# Designing a minibinder for a Paracoccus serine/threonine protein kinase

The target is a serine/threonine protein kinase from Paracoccus, possibly just one domain of it. Its site spans strands, loops and a helical stretch, with both charged and nonpolar side chains.

Target sequence: MTPNPFVLAAALLALAGPATAEVYLARCKMGECIHYEQSGRRVEAQGPAAVPGELVRVRLREAVSASPETRTANLQWGAPSEVRFFCSTVRPAYRLEDGGFQGLDLGQVFGATEMVSTMYLRACHPSVPGGAIEAALQSLGYRPTPDRTYPSFEALIR

Starting binder, 87 residues: MTRKELAEKLKKLFSQVPFGDLPYRMFNRLKEKAISILASDKDSVSEEDKKLFEDAIEDFESIMKGKLSEEEKEILKKAIEEVENSK

A model of the two together, with the target as the first chain:
């Protein structure tokens, strides 16, 4: 008689796969639809108590199609890039290529802000279902805020 | 001011939007079409092209909120009038 410690749950450990990429439609305008494949979500910094939030990095690939209904398998993905958002109901923002931050008015979604608001929602609140972006952001507590530019993360969080 | 001169002024305004920023990707696609519409030698502008032009201006304004001078706003107004009044 011997204890049977031999059966390992190694196959069960394989079920804990890596975080998968998410594909979403960011915006369609005049026959051009931009899709993103988002992966690699990571919190890189925290805001202080006065300006609470998380600096989140995601990796994105872009695809353009003529239809919002183009199947994922038919999308032609571009080169990967990184985008950073400060996920905050007080001072939501995204990082510019020069290292500054653009504040976002997520209480109003129109024009070009439709795309960046969608990207923000998917990066900052990935568990929230897609759909009406303005309603989703309002339900999450976002209100009209000034969309001023900040020269650095330190300036953004004061 | 000719349409081509106005289109050059509009192009300079649009260049204030940072190149390469992902959130501005769709505007950067629309702006070239809008400049082409304004600079066209055609006597008329289709309703589809008028809508495209309006969409490009709306996007630009949504990006530039509160940062345009009165002179720059006048350039936008003239460009909109030129396209909207085309036959």

The structures and all effects on binding come from a prediction model, so they are presumably sensible estimates, but none is measured. Each candidate is made from, and ranked against, the best design so far, called the reference. Replacements are always in the binder, and target residues are marked as such.

1. What do R25H and M26K do in the second helix, where R25 forms a salt bridge with target E62 and M26 rests on target R27, C28, K29 and I34? Predicted binding is weaker, and the binder cannot be placed reliably. Histidine probably sacrifices the salt bridge, and lysine may be repelled by the target's basic residues.

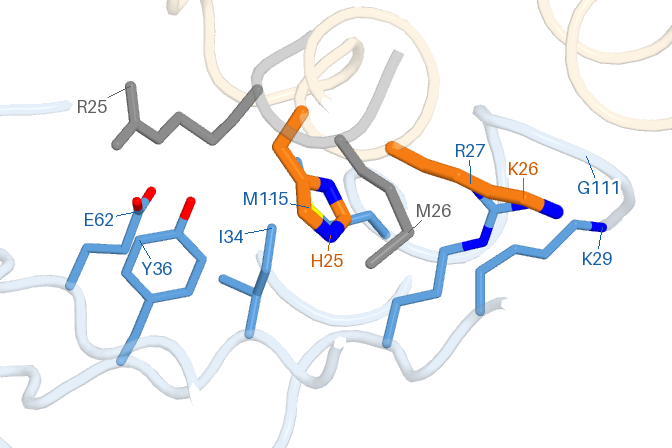
R25H and M26K are overlaid on the reference pose near target R27, K29, I34 and E62, with old side chains gray, new ones orange and target residues blue. Only one of the repeated predictions is pictured each time, with dashes for its possible hydrogen bonds; the text counts only contacts that most of the models share.

2. How does P23Q fare with M26Q, given that loop residue P23 touches target Y94 and V116, and M26 lies against target R27 to K29 and I34? Predicted binding is much stronger, and this becomes the reference. The binder shifts, and the Q23 backbone hydrogen-bonds to target Y94, as does binder D21. Q26 hydrogen-bonds to target R27, E32 and the K29 backbone. Either replacement could account for the gain.

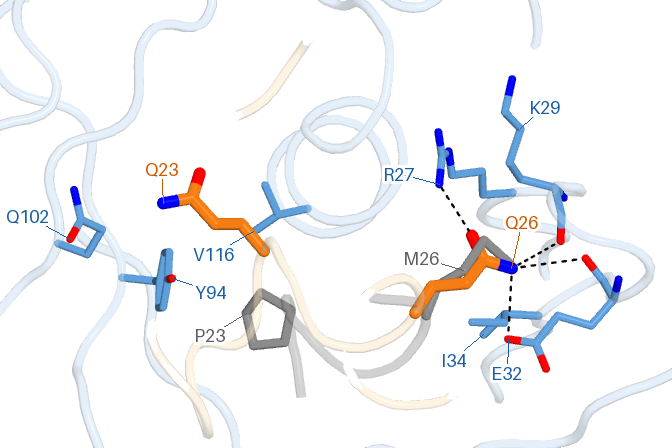
P23Q and M26Q are shown with target R27, K29, E32, Y94 and V116.

3. What follows from L22V, R25E and Q26V? L22 sits against target Y94, V116 and M119, R25 pairs with target E62, and Q26 bonds to target R27, K29 and E32. Predicted affinity falls sharply, with no dependable binding geometry. Placing glutamate beside target E62 is a plausible cause, although both valines may contribute.

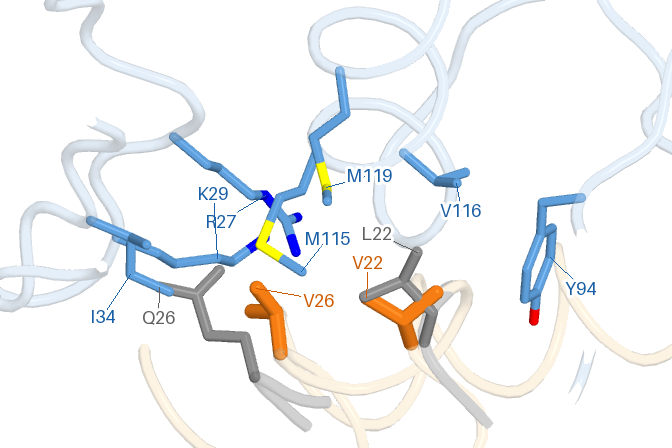
L22V and Q26V appear with target R27, K29, Y94, V116 and M119.

4. What if Q23P and Q26M accompany L52Y? The glutamines hydrogen-bond to the target around Y94 and E32, while L52, in the third helix, only grazes target M30. The calculation strongly disfavors this candidate. Y52 reaches target M30, but P23 and M26 make contact without hydrogen bonds, a loss that may outweigh the added packing.

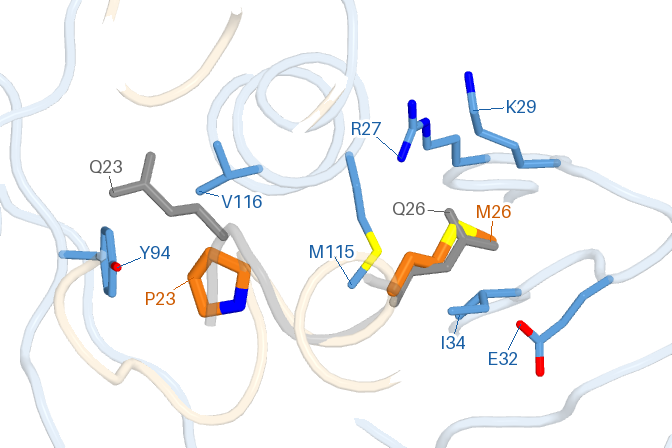
Q23P and Q26M are drawn with target R27, E32, I34, Y94 and V116.

5. What does Q26V do alone, at a position that hydrogen-bonds to target R27, K29 and E32? Predicted binding is reduced. Valine touches target R27 and M115, but no longer E32 or I34. Its short, nonpolar side chain seems to offer too little packing to make up for the lost bonds.

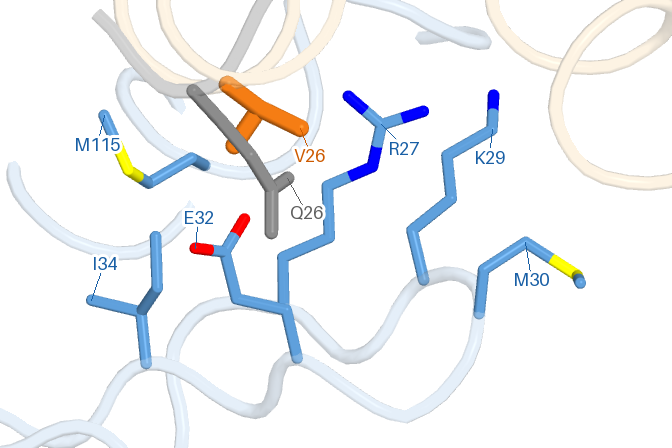
Q26V is shown among target R27, K29, M30, E32, I34 and M115.

6. How do K11E and Q23P compare with the reference? K11, in the first helix, has no lasting target contact, whereas the Q23 backbone bonds to target Y94. The pair is expected to hurt. The binder shifts, and P23 still touches target Y94 and V116 but loses the bond. Proline's lack of a backbone NH is a likely reason, though K11E may matter too.

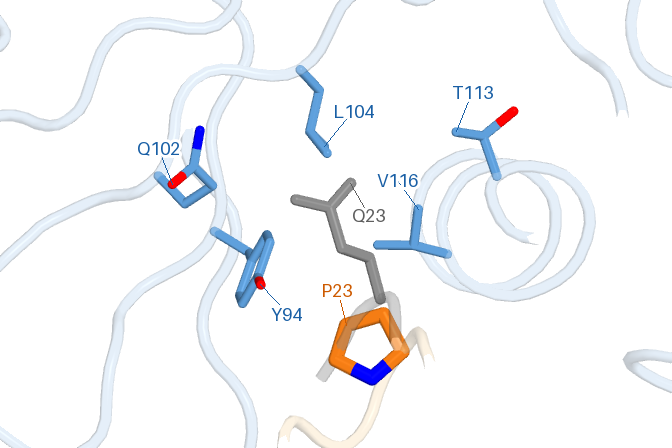
Q23P appears beside target Y94, Q102 and V116.

7. Does I63L matter where the third helix meets target A112? Predicted affinity falls. Leucine touches the same residue, so the contacts do not explain the result.

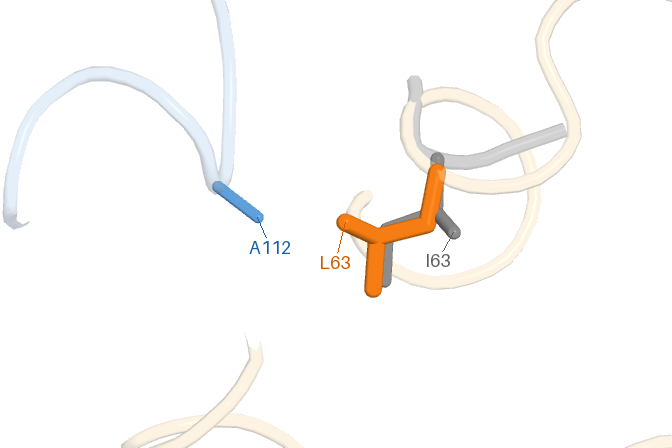
I63L is drawn next to target A112.

8. What happens with Q26K and L30V, when Q26 bonds to target R27, K29 and E32, and L30, one helical turn along, leans on target M30 and E32? Predicted binding is much weaker, and the binder's placement is uncertain. Lysine may be repelled by target R27 and K29, while valine may fall short of leucine's contacts.

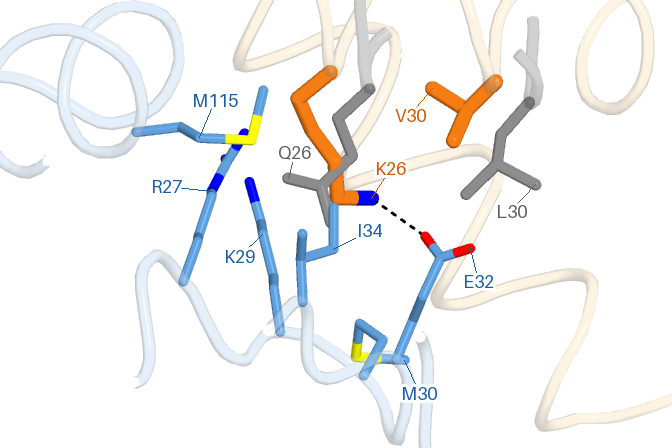
Q26K and L30V are shown near target R27, K29, M30 and E32.

9. What is the effect of L22P, Q23P and Q26Y? The two loop residues cover target Y94, V116 and M119, and Q26 bonds to target R27, K29 and E32. Predicted binding is greatly reduced. P22 contacts target Y36, V83 and M119, P23 loses the bond to target Y94, and Y26 hydrogen-bonds only to the target K29 backbone. A new backbone bond from P22 to target Y36 apparently cannot compensate.

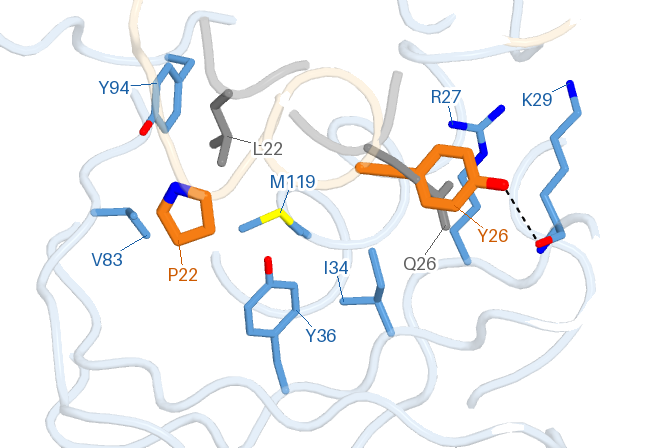
L22P and Q26Y appear with target R27, K29, Y36, V83 and Y94.

10. How do Q26L and D59T fare together? Q26 bonds to target R27, K29 and E32, while D59, in the third helix, forms a salt bridge with target R27 and touches target A112. They are expected to hurt badly, and no reliable complex emerges. Removing two polar partners of target R27 at once may be responsible.

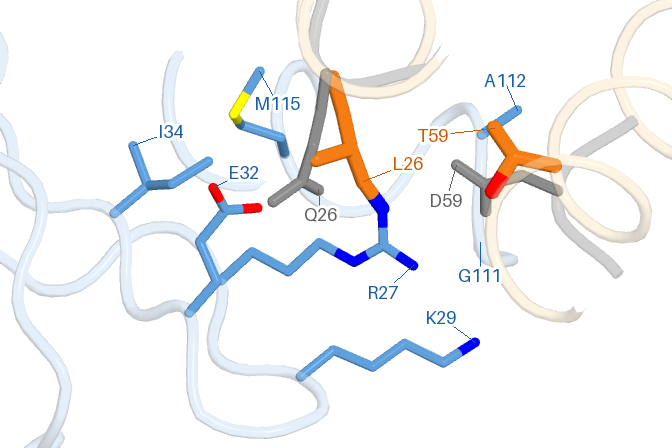
Q26L and D59T are drawn with target R27, K29, E32 and A112.

11. What comes of F19E, Q26M and L30H? Loop residue F19 has no consistent target contact, Q26 bonds to target R27, K29 and E32, and L30 touches target M30 and E32. Predicted binding is improved, and all three enter the reference. M26 lies across target R27, K29, E32, I34 and M115, while H30 keeps leucine's contacts and adds a hydrogen bond to target E32. Histidine may take over part of glutamine's polar role, but no replacement is tested alone.

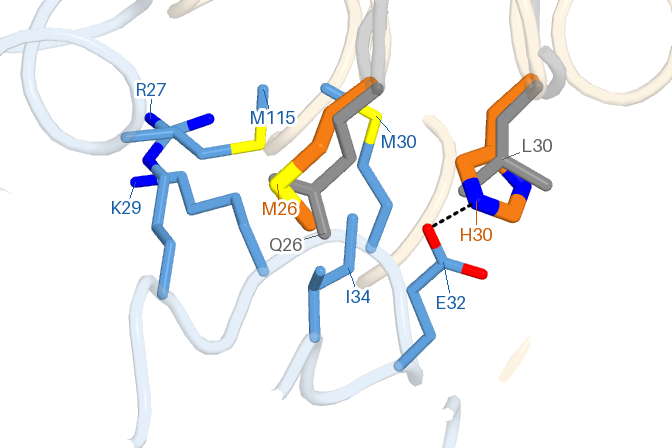
Q26M and L30H are shown among target R27, K29, M30, E32, I34 and M115.

12. What about L22Y and L52F, where L22 contacts target Y94, V116 and M119, and L52 now rests on target M30? The calculation disfavors them. F52 keeps its partner, but Y22 touches target V83 and M119, leaving Y94 and V116. The ring may be too bulky for leucine's place.

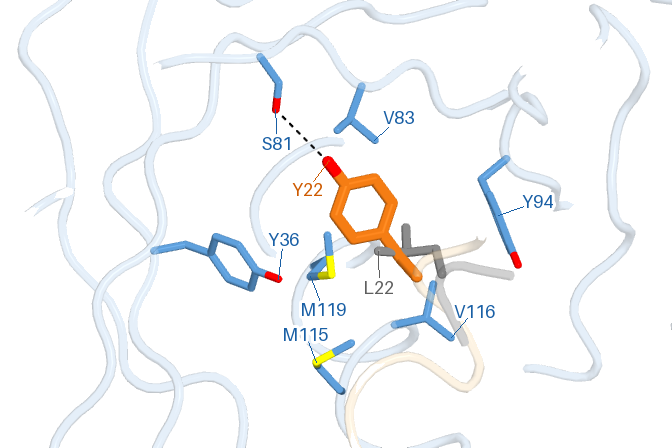
L22Y appears with target V83, Y94, V116 and M119.

13. What does D21S do at a loop position that hydrogen-bonds to target Y94? Predicted affinity rises, making this the reference. Serine keeps the bond, and binder Q23 gains contact with target Q102. A small, neutral side chain may let the loop settle closer.

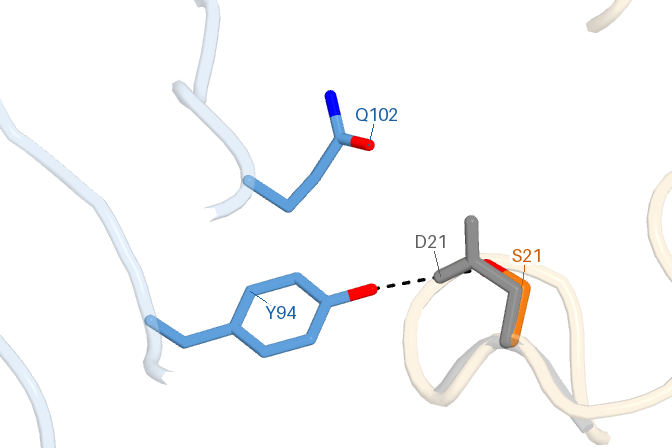
D21S is drawn beside target Y94 and Q102.

14. And S21E, which replaces the serine bonded to target Y94? Predicted binding is essentially unchanged, so serine stays. Glutamate only brushes target Y94 and Q102, and binder Q23 loses its contact with the latter. The hydrogen bond from position 21 therefore seems dispensable.

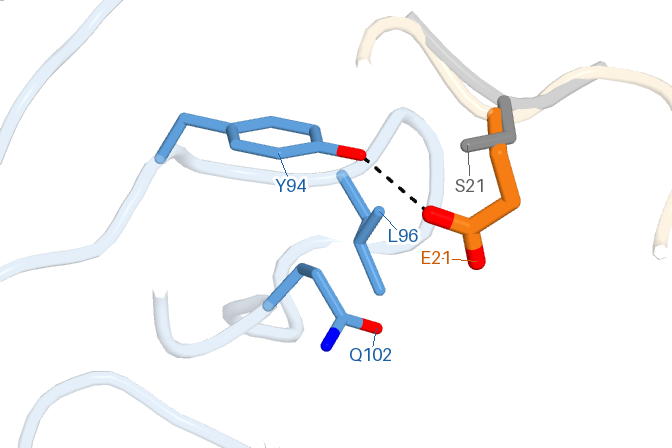
S21E is shown near target Y94, L96 and Q102.

15. How does L22K fare in place of the leucine against target Y94, V116 and M119? Predicted binding is far weaker. Lysine touches target V83 and M119, and binder S21, Q23 and R25 each lose a contact. A charge probably suits this nonpolar patch poorly and unsettles the neighboring residues.

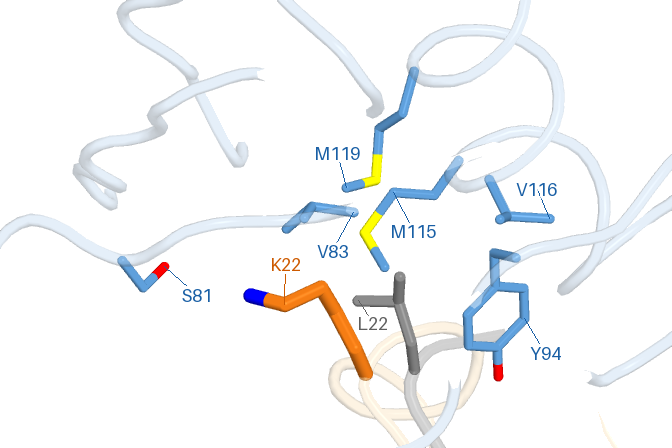
L22K appears with target V83, Y94, V116 and M119.

The best design overall is candidate 13, which differs from the start by F19E, D21S, P23Q and L30H. Its predicted binding is much stronger than the start's, and its interface is modelled with confidence.

Final sequence: MTRKELAEKLKKLFSQVPEGSLQYRMFNRHKEKAISILASDKDSVSEEDKKLFEDAIEDFESIMKGKLSEEEKEILKKAIEEVENSK

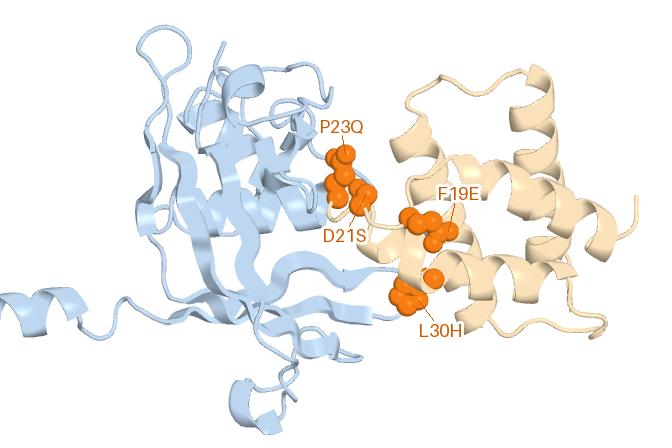
The final complex has the target in pale blue and the binder in pale orange, with side chains that differ from the start as orange spheres.

What does this target want from a binder? The predictions favor a loop fitted to target Y94, V116 and M119, with leucine at binder position 22, glutamine at 23 offering a backbone hydrogen bond, and serine or glutamate at 21. In the second helix, they favor keeping R25 opposite target E62 and providing a hydrogen-bond partner for target E32, either Q26 or, in the best design, H30 alongside M26. In the third helix, they favor retaining D59 by target R27 and isoleucine at 63 by target A112.

The calculation disfavors lysine at 22, valine at 26 and leucine at 63 individually. Proline at 23, lysine at 26, other replacements tried at 22, aromatic rings at 52, and loss of R25 or D59 are also associated with weaker predicted binding, though each is tested only in combination.